Engineer: The target is the NlpE N-terminal domain-containing protein from Flavobacterium.

Target sequence: MKTLVALMAVACLASQEVKLEGKYRIEFEKKYQQQTYQITFQGDVYTKRWPDAVTSKGKIKYEKYTAILRKDMEEDPVEIDLRDVGKDTIHFSTRSKRDQSKVVNRGLLIRVK

Starting minibinder: QKLLEEDVLVQMDPDEDEVVSNFHKNGVLVQIDVFKDEDGVVKAEALVERLSKDSDEDDSSPFKVRKVLPVEPEGDGYRVPLVVTE

Structure prediction before any mutation:
């Protein structure tokens, strides 16, 4: 009778999660985006680093298939496809803060080294 | 005093309703959304943030500013004349 509870607990501990880790260079689909930067994922934090060494940090929000980068509600959220984690290139889409059914930009995270 | 003065070029195809461009210059992060309003008029919204290294408590920077701007057609998109002052 009591062994059923122990079995359920073990099954829960076998779950795995997909996380972003490492350093990538961002590349946008539209040509008018003139500045590339690097982004580093560590734990639940992302750090953007610009060529002049200025940085910006934020927290990663993880969903089932998507990691979301958004510092606050004034930013268009960046949605990263977690199904690409482990590949040298990871797709992302930026959605409109006004209507999140709209994709307002797209691009790739390209693994650095 | 001017923190940033840029003519920002943003690519937008005729069938697109909204696009975004992001860049950084002189410690100022800029997000520019180019969109069509309810009357079909193309406008830009600039979100401008100056990063401060002096405070880790969310800088509550006075330079996180939102501006709605007119745009001018140019090339395969729009030119957004942006001036940011302190």

All structures and outcomes here come from prediction, and no affinity is measured.

With the starting binder as the template, what does V19L do?

Analyst: It ranks lower. On binder strand 2, valine grazes the target's K30 and V104, while the longer leucine rests against target Y32. Binder Q31 also stops packing against target D76, so the new contact may cost more than it adds.

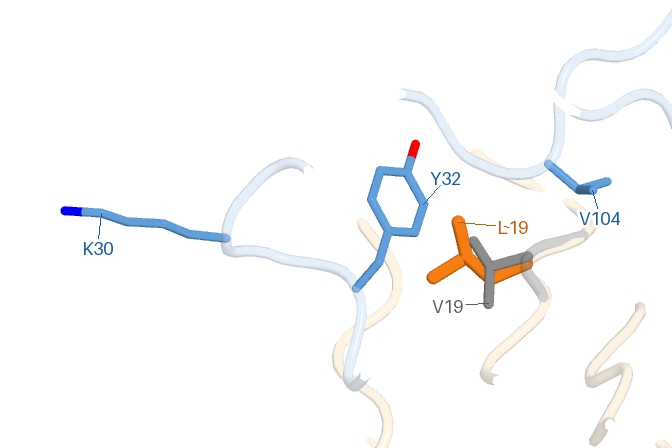
V19L near target K30, Y32 and V104, with the old side chain gray, the new one orange and target residues blue. Each close-up shows one of several predicted models, with close polar atoms joined by dashes; the text goes by what most predictions agree on, which may be fewer bonds.

Engineer: What about V10K+V20A+E45R?

Analyst: Predicted binding is much weaker. The lysine on strand 1 only brushes target Y32. Alanine on strand 2 loses valine's contact with target T94 and its backbone pairing with V104. On strand 4, arginine replaces salt bridges to target K97 and R98 with a positive charge beside R98. That repulsion is a plausible cause, though it isn't isolated.

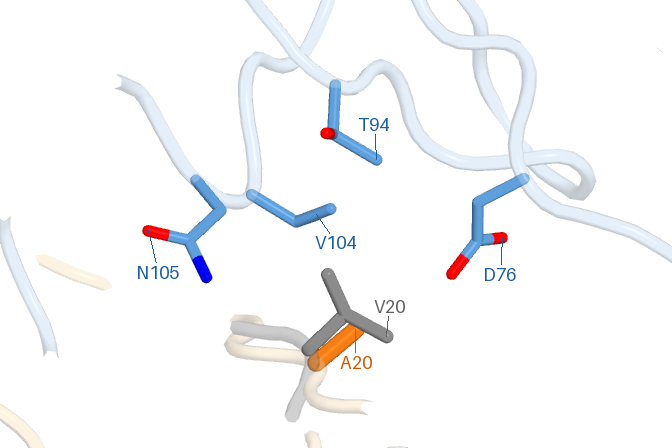
V20A with target D76, T94, V104 and N105.

Engineer: And E18W?

Analyst: It is predicted to be very harmful, leaving no reliable binding pose. On strand 2, the glutamate hydrogen-bonds to target S96, pairs with R98 and lies against V104. Tryptophan is bulky and uncharged, so it probably cannot serve this polar site.

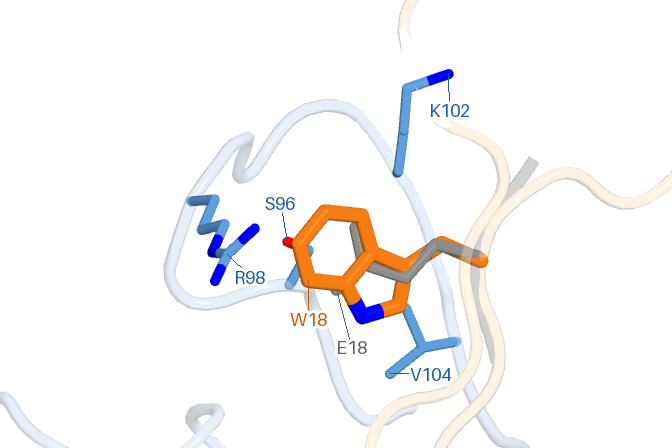
E18W with target S96, R98, K102 and V104.

Engineer: How does L9F+Q11P+E49H fare?

Analyst: It underperforms in silico. Phenylalanine on strand 1 gains a faint touch on target Q33, and the loop proline settles against target K31 and Q33, where glutamine made little contact. Histidine on strand 4 gives up the salt bridge to target K71, which may outweigh those gains.

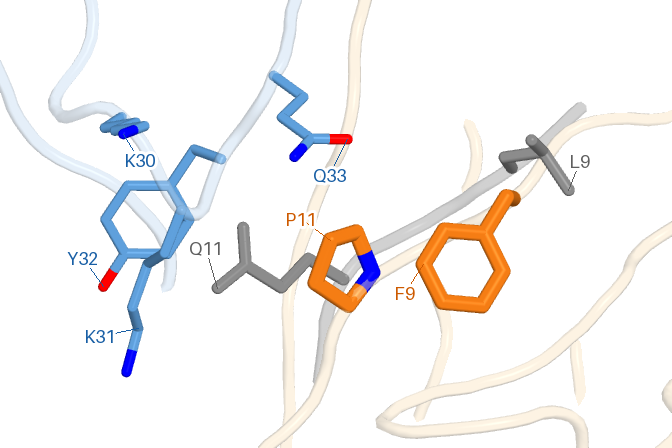
Q11P and L9F with target K30, K31, Y32 and Q33.

Engineer: What happens with E18P+L29I+E45N?

Analyst: The variant ranks far lower and cannot be placed with confidence. It removes both glutamates that pair with target R98 and reshapes the strand 3 leucine lying against target W50. Proline also lacks the backbone NH that strands use for pairing. Any of these could contribute.

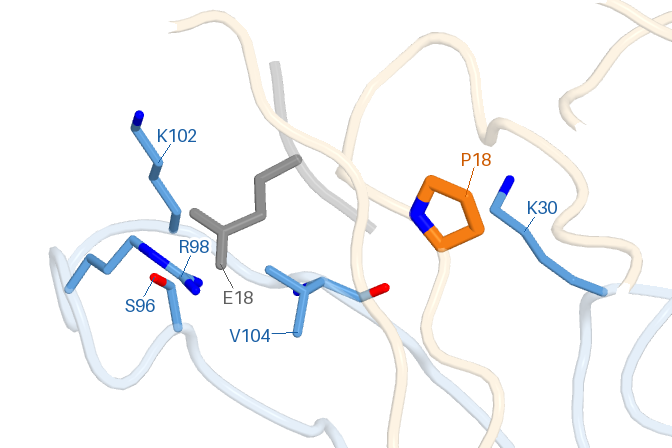
E18P, overlaid on the template's pose, with target K30, S96, R98, K102 and V104.

Engineer: Take F23H+D33E+E49H.

Analyst: Predicted binding is weaker. Position 23 on strand 2 stays peripheral, near target Q35. On strand 3, the longer E33 reaches target K97 as well as R98, but binder E45 loses K97, so that bridge merely changes hands. Histidine at 49 again forfeits the bridge to target K71, although binder D59 picks one up.

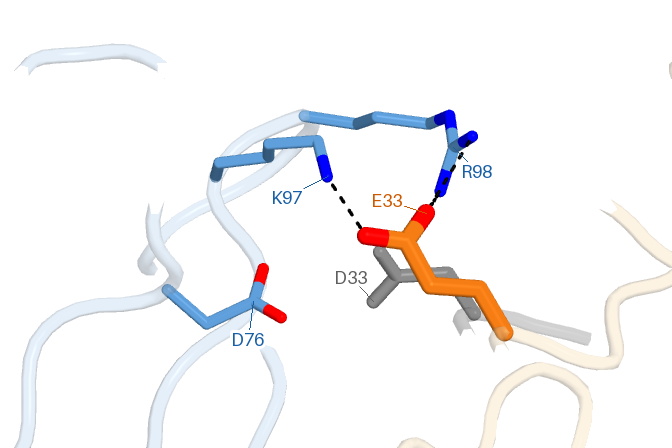
D33E with target D76, K97 and R98.

Engineer: What comes of Q11P+V19A+L51F?

Analyst: This variant ranks below the template. Proline leans on target Y32, alanine loses valine's light contacts, and position 51 on strand 4 shifts from target S56 to V54. Binder V20 also loses its backbone hydrogen bond to target V104, suggesting that strand 2 is less well seated.

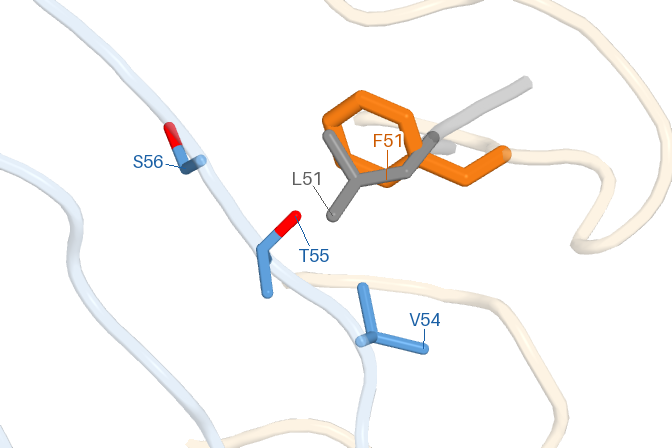
L51F with target V54, T55 and S56.

Engineer: And L9D+V20I+L51F?

Analyst: It underperforms badly in silico. Aspartate only skims target Q33, and phenylalanine again moves to target V54. Isoleucine contacts target D76, V104 and N105, but its backbone bonds to Q34 instead of V104 and N105. Binder D33 also stops packing against target R98. The strand may have shifted, though no single edit can be blamed.

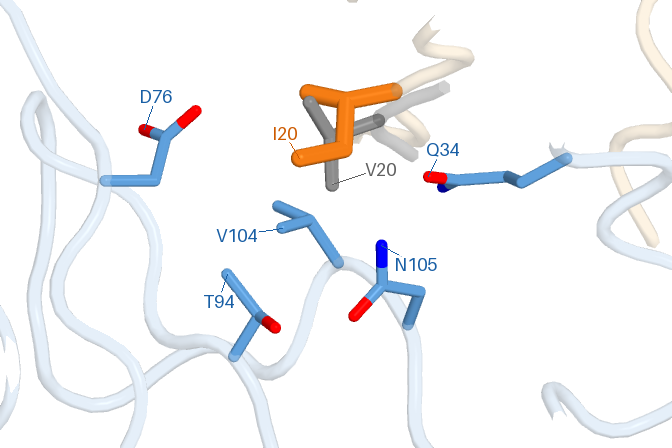
V20I with target Q34, D76, T94, V104 and N105.

Engineer: What does Q31K do?

Analyst: It is predicted to be harmful. This strand 3 glutamine hydrogen-bonds to target D76, including its backbone. Lysine trades that for a salt bridge to target E75, while binder D33 and L51 lose packing against target R98 and S56. Matching the acidic loop's charge apparently doesn't make up for the poorer fit.

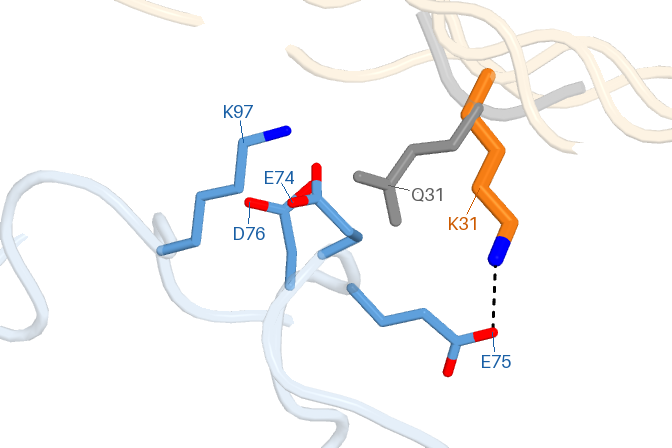
Q31K with target E74, E75, D76 and K97.

Engineer: How about E16F+D17A+E18D?

Analyst: It ranks much lower, with no dependable pose. In the template, loop residues E16 and D17 meet target K30 and K102, and both acids are now gone. Aspartate at 18 keeps its charge but may be too short for target S96 and R98. These effects can't be separated.

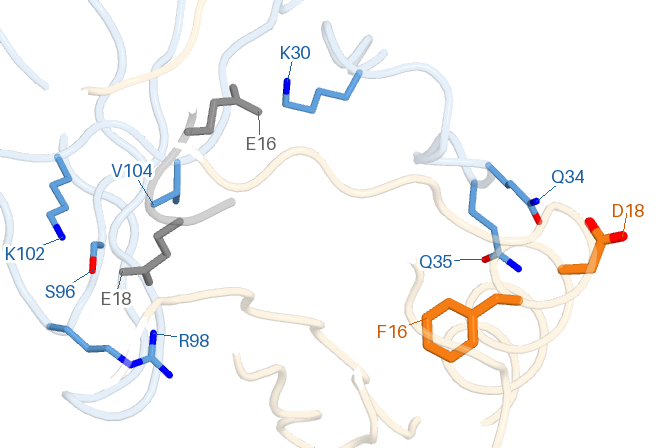
E18D and E16F, overlaid on the template's pose, with target K30, Q34, Q35, S96, R98, K102 and V104.

Engineer: What is the result for N26F+D33F+K64S?

Analyst: Predicted binding is far weaker, and the placement is uncertain. Loop residue N26 has no lasting target contact to lose. The other edits remove salt bridges, from D33 to target R98 and from strand 5's K64 to target D72, which are the likelier causes.

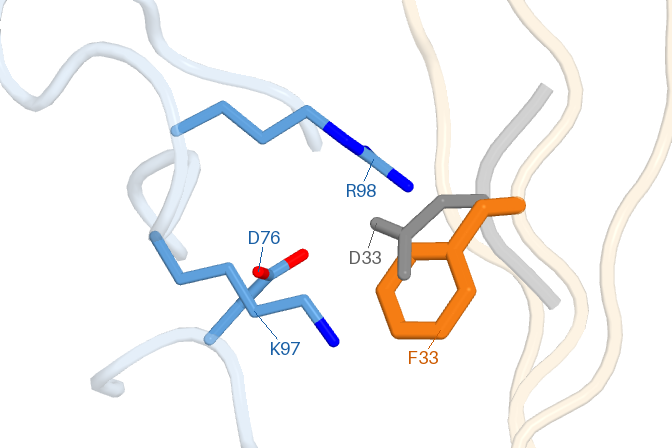
D33F with target D76, K97 and R98.

Engineer: And S21F+F23M+H24Y?

Analyst: It outperforms the template in silico and replaces it. All three lie on strand 2. Phenylalanine covers target Y32, Q33 and Q34, where serine hardly reaches, and methionine stays peripheral. Tyrosine keeps histidine's contact with target W50, gives up those with Q35 and V54, and hydrogen-bonds to D52. Binder L51 now reaches target W50 too. Broader aromatic packing probably helps, but the credit belongs to the set.

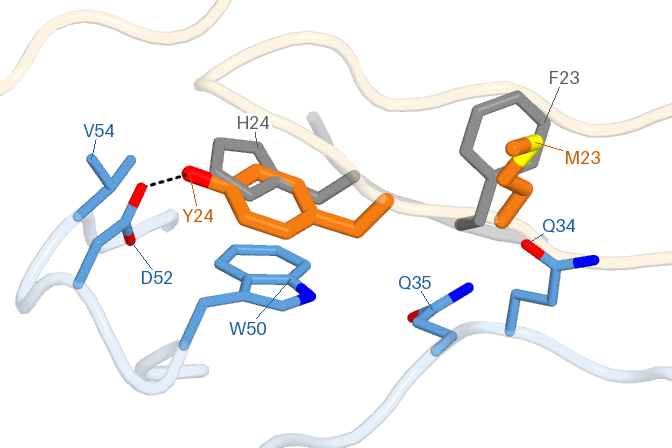
H24Y and F23M with target Q34, Q35, W50, D52 and V54.

Engineer: On that template, what does V20W do?

Analyst: It ranks higher and is carried forward. Valine packs against only target V104, whereas tryptophan spans F28, D76, V104 and N105 and keeps the backbone pairing with V104. Binder N22 also gains a hydrogen bond to the backbone of target Q35. The large ring seems to fill space that smaller side chains leave open.

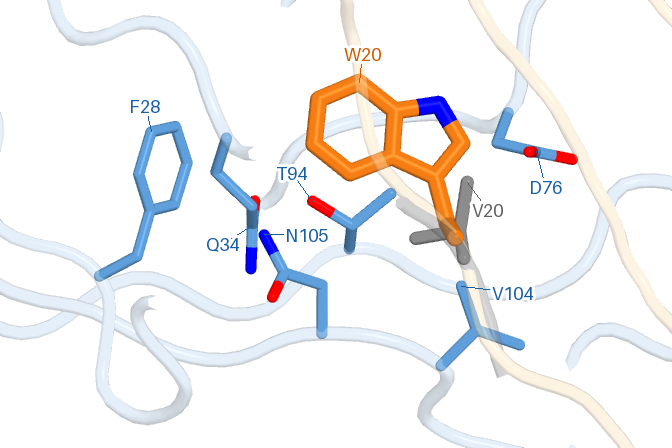
V20W with target F28, Q34, D76, T94, V104 and N105.

Engineer: What about E16K+D17N+R66A?

Analyst: Together they are predicted to be very harmful, and no convincing pose emerges. Each removes a salt bridge: E16 to target K30, D17 to target K102, and strand 5's R66 to target E74. Lysine at 16 might also repel K30.

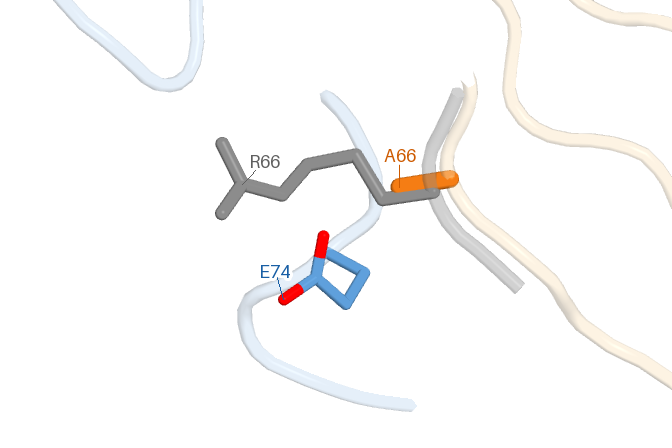
R66A with target E74.

Engineer: How does L29M compare?

Analyst: It ranks far lower. Methionine touches target W50, as leucine does. Binder N22, Y24 and D33 lose packing against target Q35, P51 and R98 respectively, while other contacts appear. Leucine's branched shape may matter, but the contacts don't explain so large a drop.

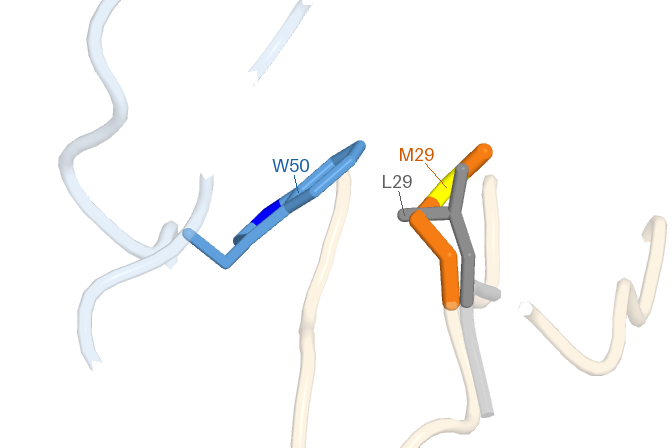
L29M with target W50.

Engineer: And F35Y?

Analyst: It is predicted to be harmless, ranking about level, so the template stays. Either ring on strand 3 lies against target R98, and the hydroxyl finds no new partner.

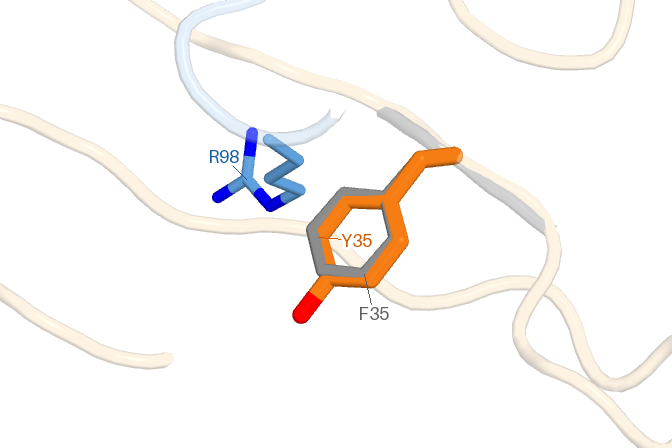
F35Y with target R98.

Engineer: What happens with E16S+L47E+L51H?

Analyst: Predicted binding is much weaker, with no trustworthy pose. Serine gives up the bridge to target K30. On strand 4, glutamate brings a negative charge to where leucine meets target E74 and E75, and histidine replaces the leucine against target W50, V54 and S56. Repulsion and lost packing could both contribute.

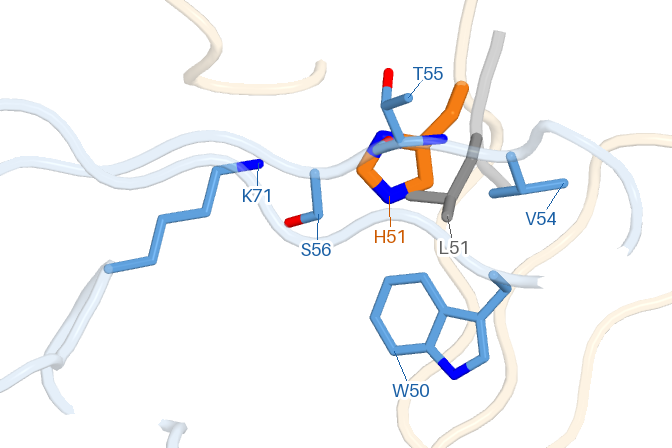
L51H with target W50, V54, T55, S56 and K71.

Engineer: Which design is best overall?

Analyst: The one carrying V20W+S21F+F23M+H24Y. It ranks far above the start, and its predicted interface is confident.

Final sequence: QKLLEEDVLVQMDPDEDEVWFNMYKNGVLVQIDVFKDEDGVVKAEALVERLSKDSDEDDSSPFKVRKVLPVEPEGDGYRVPLVVTE

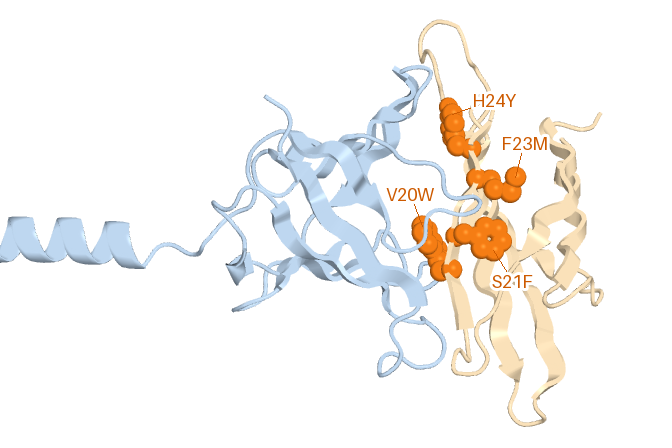
The final complex, with the target pale blue, the binder pale orange and side chains that differ from the start as orange spheres.

Engineer: So what does this target want from a binder?

Analyst: The predictions favor aromatic side chains along strand 2. The clearest case is W20, against target F28 and V104 with its backbone pairing intact. F21 by target Q34 and Y24 by target W50 and D52 are supported only as part of a group. Leucines at 29 and 51 complete the packing around target W50, and position 35 accepts phenylalanine or tyrosine against target R98.

They also favor matched charges: binder E18, D33 and E45 around target R98, and E16, D17 and E49 facing target K30, K102 and K71. The target's acidic loop, from D72 to D76, is met by binder K64, R66, neutral Q31 and nonpolar L47.

Avoid removing or reversing those charges, though most are tested only in combination. The single edits argue against tryptophan at 18, leucine at 19, methionine at 29 and lysine at 31.